# Mutating a nanobody against a DUF2288 protein

The target, a DUF2288 domain-containing protein from Pseudomonadota (possibly one domain of it): MQDEFKSLRDKLHAEFAQVDWKEIERFFSRGMLINVSKELDLLAVAEAMANDDRKSVQFWIDSGGVARMTDDIALDFARRQPALWAVVVAPWILVQERIIH

The starting nanobody: QVQLQESGGGLVQAGGSLRLSCAASGTEVIFLAMGWYRQAPGKEREFVAAIERDGDTDYADSVKGRFTISRDNAKNTVYLQMNSLKPEDTAVYYCAVKVLRDDPPRFETYWGQGTQVTVSS

Computed backbone of the complex, before any changes:
């Protein structure tokens, strides 16, 4: 999934984007942010949620890889300002910290 | 309200260069990816280049090595340096910017009016 999106020429129409915390902070206060663990394929998670794949989503929730964003994570993002990926699966915004090597 | 102001188009001889600019503005809006598309007469609009807020870029194969996209986040402006222009590059070039909207959360793309680039042989 992510390899296909690495080669997409249409970044401007993709349903995901690189964001700063300040662009999505307003959605945290509304309870709309879902944190996705760095180890997971963000687009695979988003696709599963969009397709109502309850088994996969529940597996990730149970394993701690997918969860409603906590105050601690939000504070960490606000302080560190890491690079973030965001994907909209309305009404949710899935957020994953981008790992830069 | 998002507004886009394009400039830099014109007529140029093959082998020449042009630099396109697009300044984006809007009240309390942060611009995510920015980029350029083009449309020649009788053809579909096609992707040219895009750049993320962190400077990560992508190019259509047909322009790679000849065009360079850049951005100035302080000015919310995206640039397209077009070198080694060919008659096949003749098109209307459209600036595009992505934003994240509220109610419901969604990505939206805004388009400029377009600027004509004509490359004569």
């Amino acid at each position: 999934m992510q390899d296909e999106f690495k080669s997409l020429r249409d970044k401007l129409h993709a349903e995901f984007a690189q964001v700063d915390w300040k662009e999505i902070e307003r959605f945290f206060s509304r309870g709309m942010l879902i944190n996705v663990s760095k180890e997971l394929d963000l687009l695979a998670v988003a696709e599963a949620m969009a397709n109502d794949d309850r088994k996969s989503v529940q597996f990730w929730i149970d394993s701690g890889g997918v969860a409603r964003m906590t105050d601690d994570i939000a504070l960490d993002f606000a302080r560190r300002q890491p690079a973030l990926w965001a994907v909209v699966v309305a009404p949710w915004i899935l957020v994953q910290e981008r790992i830069i090597h | 309200q998002v507004q886009l102001q394009e400039s830099g188009g014109g007529l140029v001889q093959a082998g020449g260069s042009l630099r396109l600019s697009c300044a984006a503005s809007g009240t309390e809006v942060i611009f995510l990816a920015m980029g350029w598309y083009r449309q020649a007469p009788g053809k579909e609009r096609e992707f040219v280049a895009a750049i993320e807020r962190d400077g990560d870029t992508d190019y259509a194969d047909s322009v790679k090595g000849r065009f360079t996209i850049s951005r100035d986040n302080a000015k919310n402006t995206v640039y397209l340096q077009m070198n080694s222009l060919k008659p096949e590059d003749t098109a209307v070039y459209y600036c595009a910017v992505k934003v994240l909207r509220d109610d419901p959360p969604r990505f939206e793309t805004y388009w400029g009016q377009g600027t004509q680039v004509t490359v004569s042989s």

The nanobody begins against the target's helices around Lys11 and Glu23 and its strands around Gln18 and Val88. Numbering is sequential along each chain, and residues are the nanobody's unless assigned to the target. All structures and outcomes here come from prediction rather than experiment.

## Asp58Gln

What does trading an acid for an amide do in CDR2?

It is predicted to strengthen binding. Asp58 rests against target Arg9 and Lys11, whereas Gln58 hydrogen-bonds to their backbones and also touches target Asp10. The longer, neutral side chain probably suits this stretch of backbone. The variant becomes the current lead.

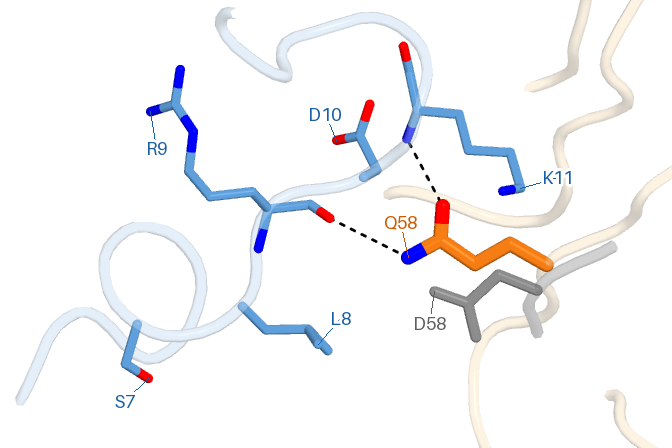
Asp58Gln beside target Arg9, Asp10 and Lys11, with the old side chain gray, the new one orange and target residues blue. Each close-up shows one of several predicted models, with close polar atoms joined by dashes; the text goes by what most predictions agree on, which may be fewer bonds.

## Ala96Glu, Arg106Ile and Phe107Leu

How do these CDR3 mutations fare together?

Predicted affinity falls sharply, and no reliable binding position emerges. Ala96 and Arg106 only graze the target, but Phe107 nestles among target Glu15, Phe16, Ala17 and Val88. Losing that ring may matter, though no mutation is isolated here.

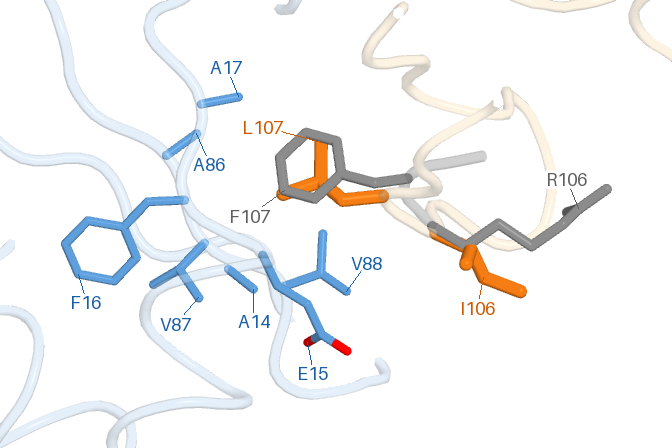
Phe107Leu and Arg106Ile near target Phe16, Ala17 and Val88.

## Ile30Val, Ala33Phe and Arg106His

What follows when two CDR1 mutations accompany one in CDR3?

The variant is a poorer predicted binder. Val30 still meets target Glu23, and position 106 remains peripheral. Phe33 loses alanine's contacts with target Lys11 and Leu12, while framework Tyr37 loses its hydrogen bonds. Crowding by the ring is possible but unproven.

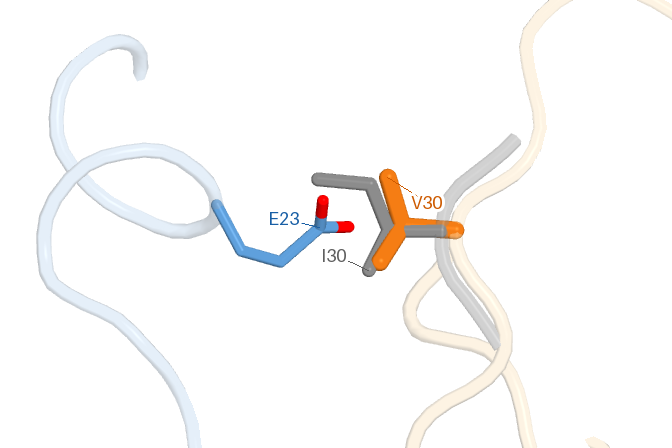
Ile30Val next to target Glu23.

## Asp56Tyr

How does an aromatic residue do at this CDR2 position?

It is predicted to weaken binding. Asp56 forms a salt bridge with target Lys11, and tyrosine finds no lasting partner. The missing charge likely accounts for the decline.

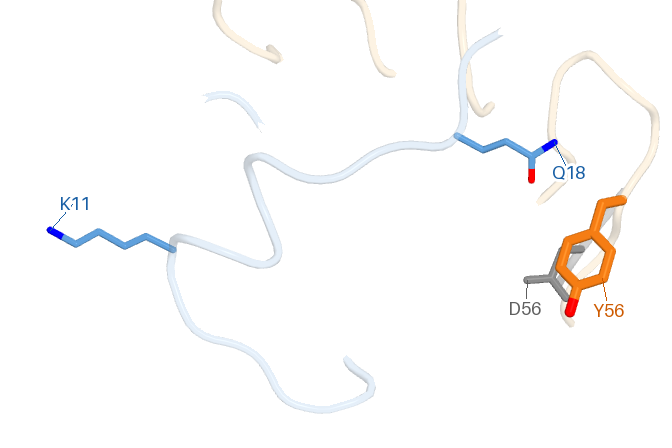
Asp56Tyr near target Lys11 and Gln18.

## Leu32Glu

What happens when this CDR1 residue becomes acidic?

The nanobody is predicted to bind more weakly. Leucine lies against target Val19, while glutamate puts a negative charge near target Glu23, where repulsion is likely.

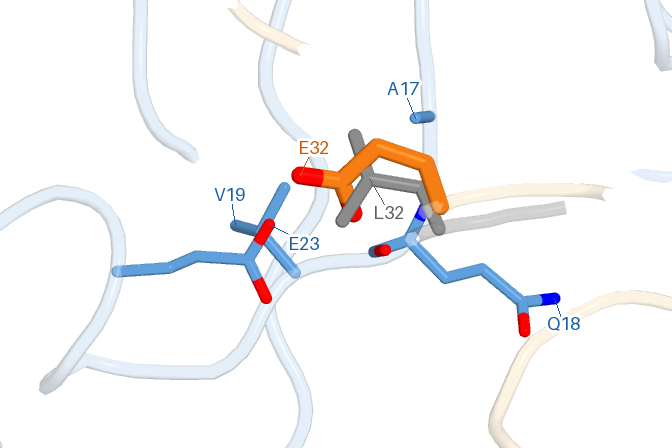
Leu32Glu near target Val19 and Glu23.

## Glu52Tyr

Does a ring in place of this CDR2 acid help or hinder?

It is predicted to diminish binding. Glu52 touches target Lys11 and Gln18, but tyrosine keeps only Gln18. Asp56 gains a hydrogen bond, yet Ala33, Tyr37 and Phe47 lose contacts, suggesting that the bulk disturbs the fit.

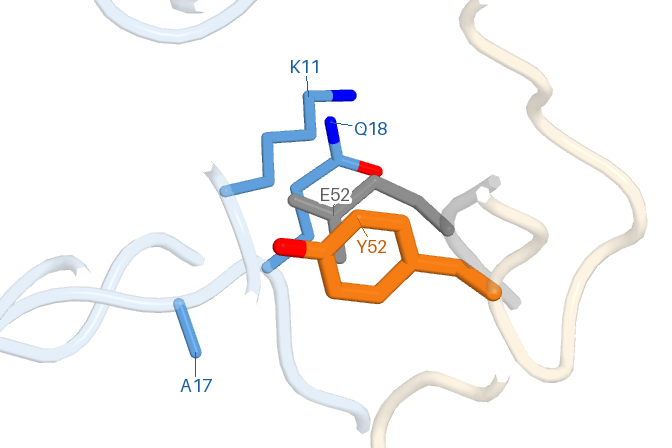
Glu52Tyr near target Lys11 and Gln18.

## Leu100Val, Pro105Arg and Thr109Ile

How does CDR3 respond to this combination?

Predicted affinity drops steeply, leaving the complex's arrangement uncertain. In the current lead, Leu100 and Pro105 lean on target Phe27, with the proline also reaching target Met32 and Ile93. Thr109 hydrogen-bonds to the backbone of target Leu12. Arginine seems ill suited to the hydrophobic patch, but any of the three could be responsible.

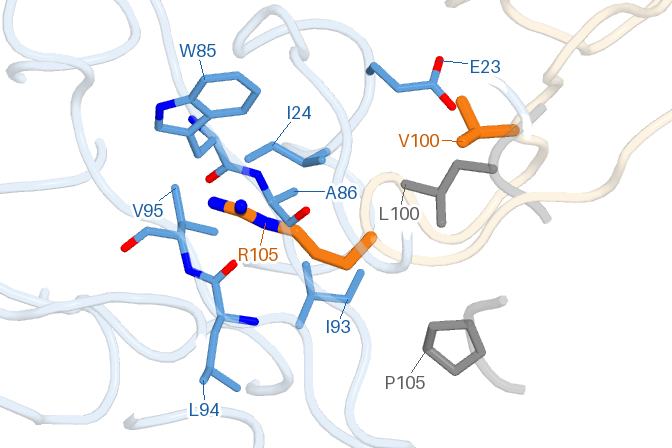
Pro105Arg and Leu100Val near target Glu23, Ile24 and Ile93, with the variant overlaid on the earlier pose.

## Asp54Glu

What does lengthening this CDR2 acid by one carbon do?

It is predicted to weaken binding greatly. The salt bridge to target Arg98 disappears, and the carboxylate lands near target Asp20. The extra reach apparently exchanges attraction for repulsion.

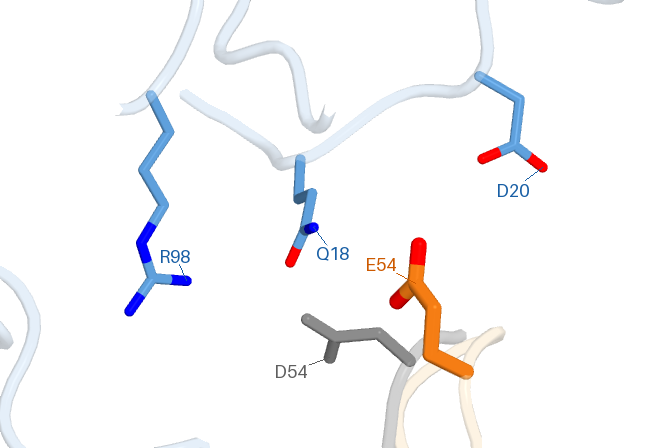
Asp54Glu near target Asp20 and Arg98.

## Glu28Gly

What comes of removing this CDR1 side chain?

Predicted affinity rises, and the mutation joins Gln58 in the current lead. Neither residue holds onto the target, so direct contacts do not explain the gain. Elsewhere, Ile30 reaches target Phe27 and the Asp54 backbone hydrogen-bonds to target Gln18, perhaps because glycine lets the loops settle differently.

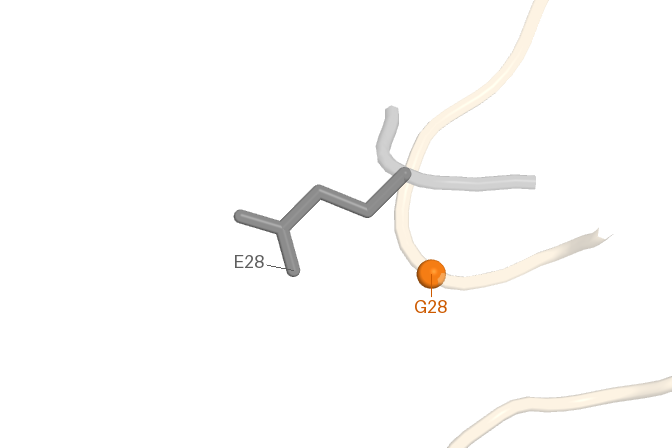
Glu28Gly, with the old binder overlaid on the new pose and no target residue near enough to draw.

## Met34Leu, Lys98Asp and Phe107Ile

What is the joint effect of one CDR1 and two CDR3 mutations?

The result is a much poorer predicted binder that cannot be placed dependably on the target. Met34 makes little contact, but Lys98 hydrogen-bonds to the backbones of target Lys11, Ala14 and Phe16, which aspartate could not replicate. The Phe107 ring also goes, so the causes cannot be separated.

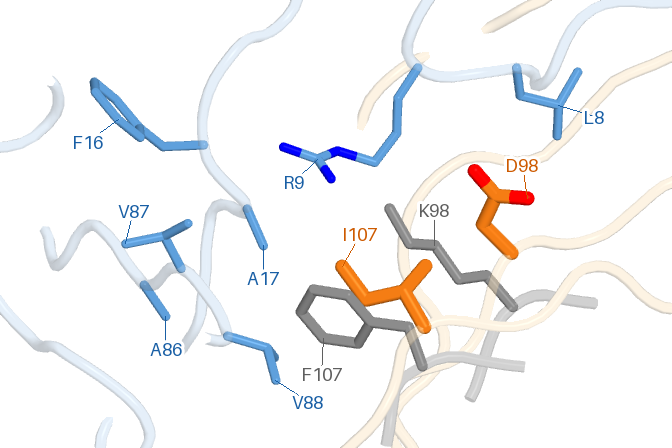
Lys98Asp and Phe107Ile near target Phe16, Ala17 and Val88.

## Asp56Gln

How does a neutral amide compare with this CDR2 acid?

Predicted affinity falls. Glutamine only brushes target Lys11 and Gln18, and although Glu52 takes over the salt bridge to Lys11, that seems insufficient. As with tyrosine, the result suggests that position 56 needs its charge.

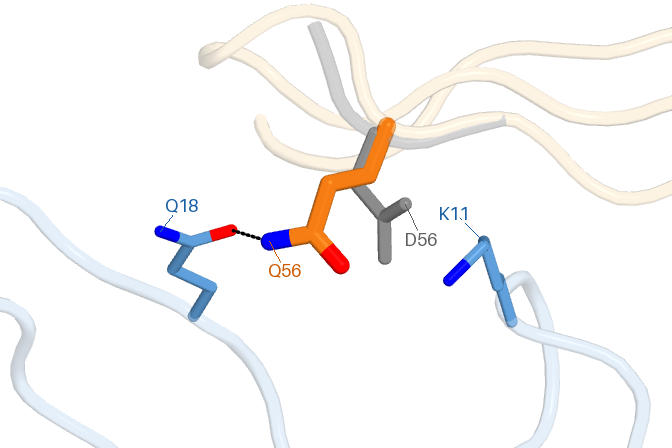
Asp56Gln near target Lys11 and Gln18.

## Leu32Asn, Glu52Gln and Asp54Tyr

What do these mutations across CDR1 and CDR2 do together?

They are predicted to boost binding, and all three enter the current lead. Leu32 makes only faint contact, whereas Asn32 hydrogen-bonds to target Glu23 and the backbone of target Gln18. Position 52 leaves target Lys11 to bond with that same backbone and lie against target Trp85. Tyr54 gives up the salt bridge to target Arg98 but hydrogen-bonds to target Asp20 and touches target Ala83.

The nanobody shifts, letting Asp56 pair with target Arg98. This network probably explains the gain, though the trial cannot divide the credit.

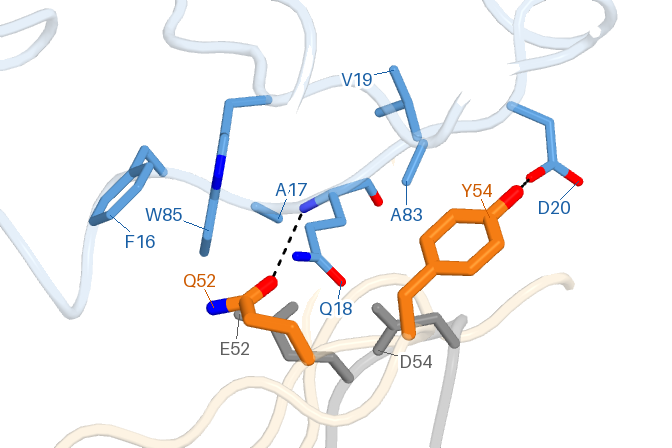
Asp54Tyr and Glu52Gln near target Gln18, Asp20, Ala83 and Trp85.

## Ile30Lys

What does a positive charge do at this CDR1 position?

Predicted affinity is essentially unchanged, so the current lead stays. Isoleucine's contact with target Glu23 gives way to a glancing one with target Asp20. No salt bridge forms, and the position appears tolerant.

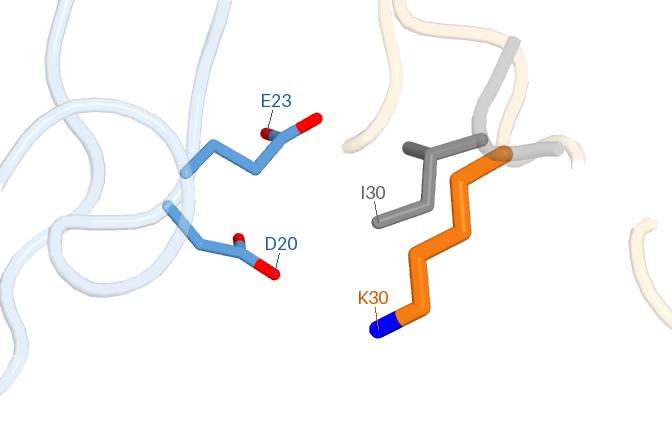
Ile30Lys near target Asp20 and Glu23.

## Asp56Gly

What if this CDR2 side chain is removed altogether?

The variant is predicted to bind far more weakly. Asp56 now hydrogen-bonds to target Gln18, rests on target Trp85 and pairs with target Arg98, and glycine does none of this. The acid seems valuable in both poses.

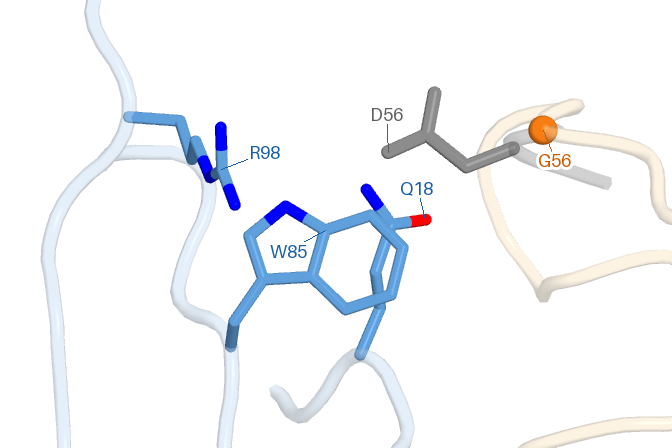
Asp56Gly near target Gln18, Trp85 and Arg98.

## Tyr54Asn

How does a small polar residue compare with this CDR2 ring?

It is predicted to diminish binding substantially. Asparagine keeps the backbone hydrogen bond to target Gln18 but loses target Asp20 and Ala83, and neighboring Asp56 loses contacts too. Tyrosine's reach and hydroxyl probably steady the loop.

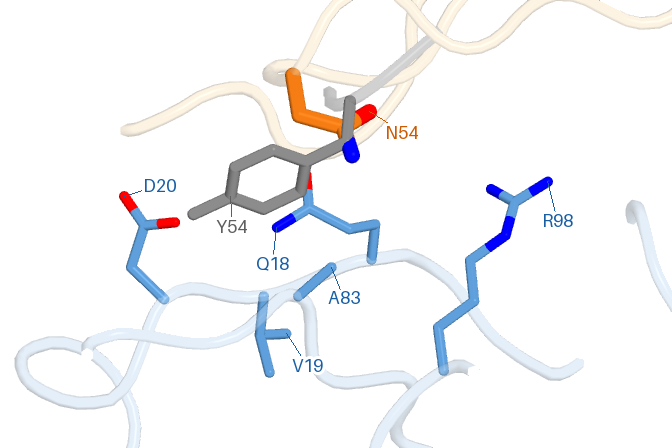
Tyr54Asn near target Gln18, Asp20 and Ala83.

## Asn32Gly

What does glycine do in place of this CDR1 amide?

Predicted affinity falls a long way. The hydrogen bonds to target Gln18 and Glu23 vanish, as does Asp102's salt bridge to target Arg30. Together with the glutamate trial, this suggests a preference for a neutral hydrogen-bond donor.

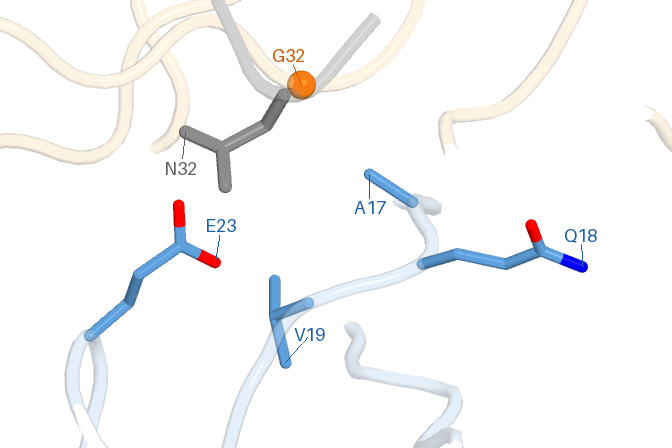
Asn32Gly near target Gln18 and Glu23.

## Arg53Lys

Does the choice of basic residue matter here in CDR2?

Predicted binding stays about level, and Arg53 is retained. Both residues form a salt bridge with target Asp20, and lysine adds another with target Glu23 without clear benefit. Either positive side chain appears adequate.

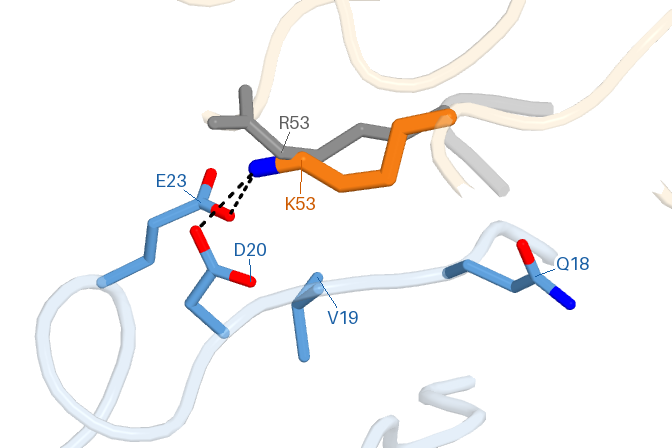
Arg53Lys near target Asp20 and Glu23.

## Phe107Ile

How does this CDR3 mutation fare alone?

It is predicted to weaken binding. Phenylalanine spans target Phe16, Ala17, Val19, Ala86 and Val88, while isoleucine retains only Ala17. The smaller side chain probably underfills this hydrophobic surface.

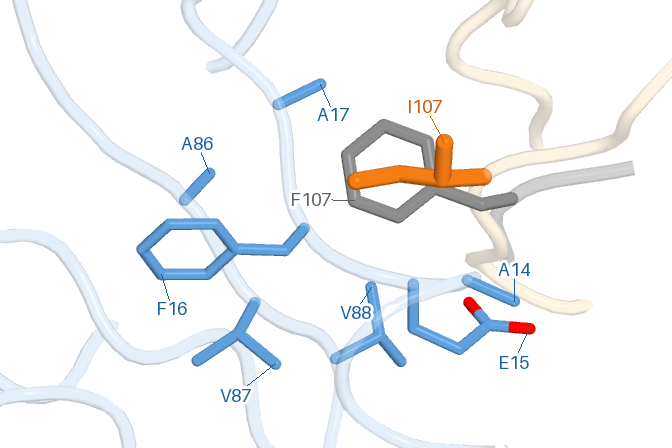
Phe107Ile near target Phe16, Ala17, Ala86 and Val88.

## Phe107Leu

What about leucine, which branches farther from the backbone?

This too is a poorer predicted binder. Leucine likewise keeps only target Ala17, and Tyr54 loses its hydrogen bond to target Asp20. Hydrophobicity alone seems unable to replace the broad ring.

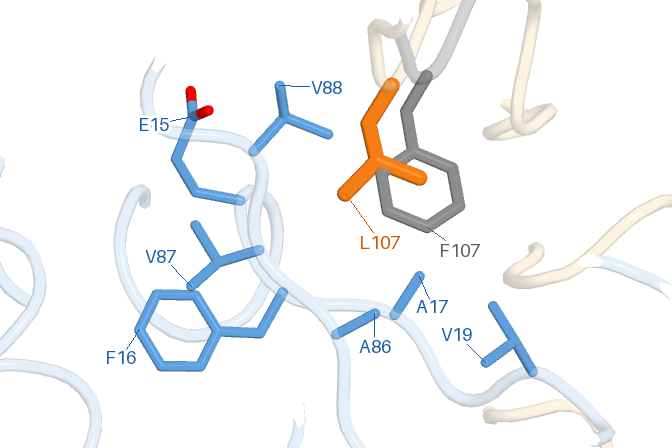
Phe107Leu near target Ala17, Val19, Ala86 and Val88.

## What the predictions favor

The best design overall carries Glu28Gly, Leu32Asn, Glu52Gln, Asp54Tyr and Asp58Gln. It has a confidently modelled interface and is predicted to bind far more tightly than the starting nanobody.

Its sequence: QVQLQESGGGLVQAGGSLRLSCAASGTGVIFNAMGWYRQAPGKEREFVAAIQRYGDTQYADSVKGRFTISRDNAKNTVYLQMNSLKPEDTAVYYCAVKVLRDDPPRFETYWGQGTQVTVSS

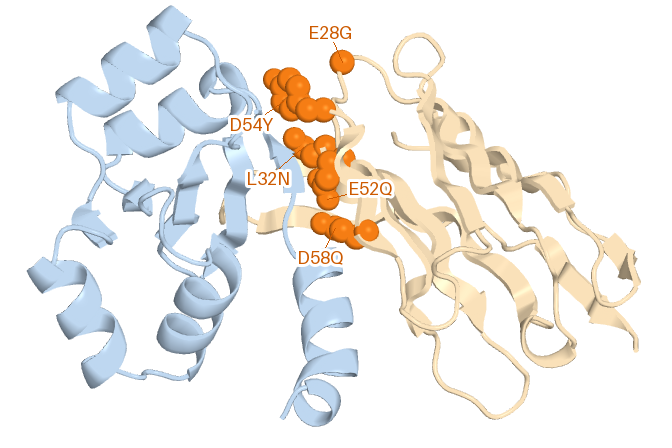
The final complex, with the target pale blue, the nanobody pale orange and the side chains that differ from the start as orange spheres.

The predictions favor a polar network around target Gln18: neutral amides at 32 and 52, tyrosine at 54 reaching target Asp20, and aspartate at 56 paired with target Arg98. Position 53 accepts either arginine or lysine. Glycine at 28 and glutamine at 58 are also favored, while position 30 has some latitude.

In CDR3, the predictions favor Phe107's ring on the target's hydrophobic strand surface. Leu100 and Pro105 cover target Phe27, Lys98 bonds to the target's backbone, and Asp102 pairs with target Arg26 and Arg30, although none of these four is tested alone.

The changes to avoid are glutamate at 32 or 54, where it approaches the target's acids, tyrosine at 52, losing the charge at 56, and shrinking Asn32, Tyr54 or Phe107.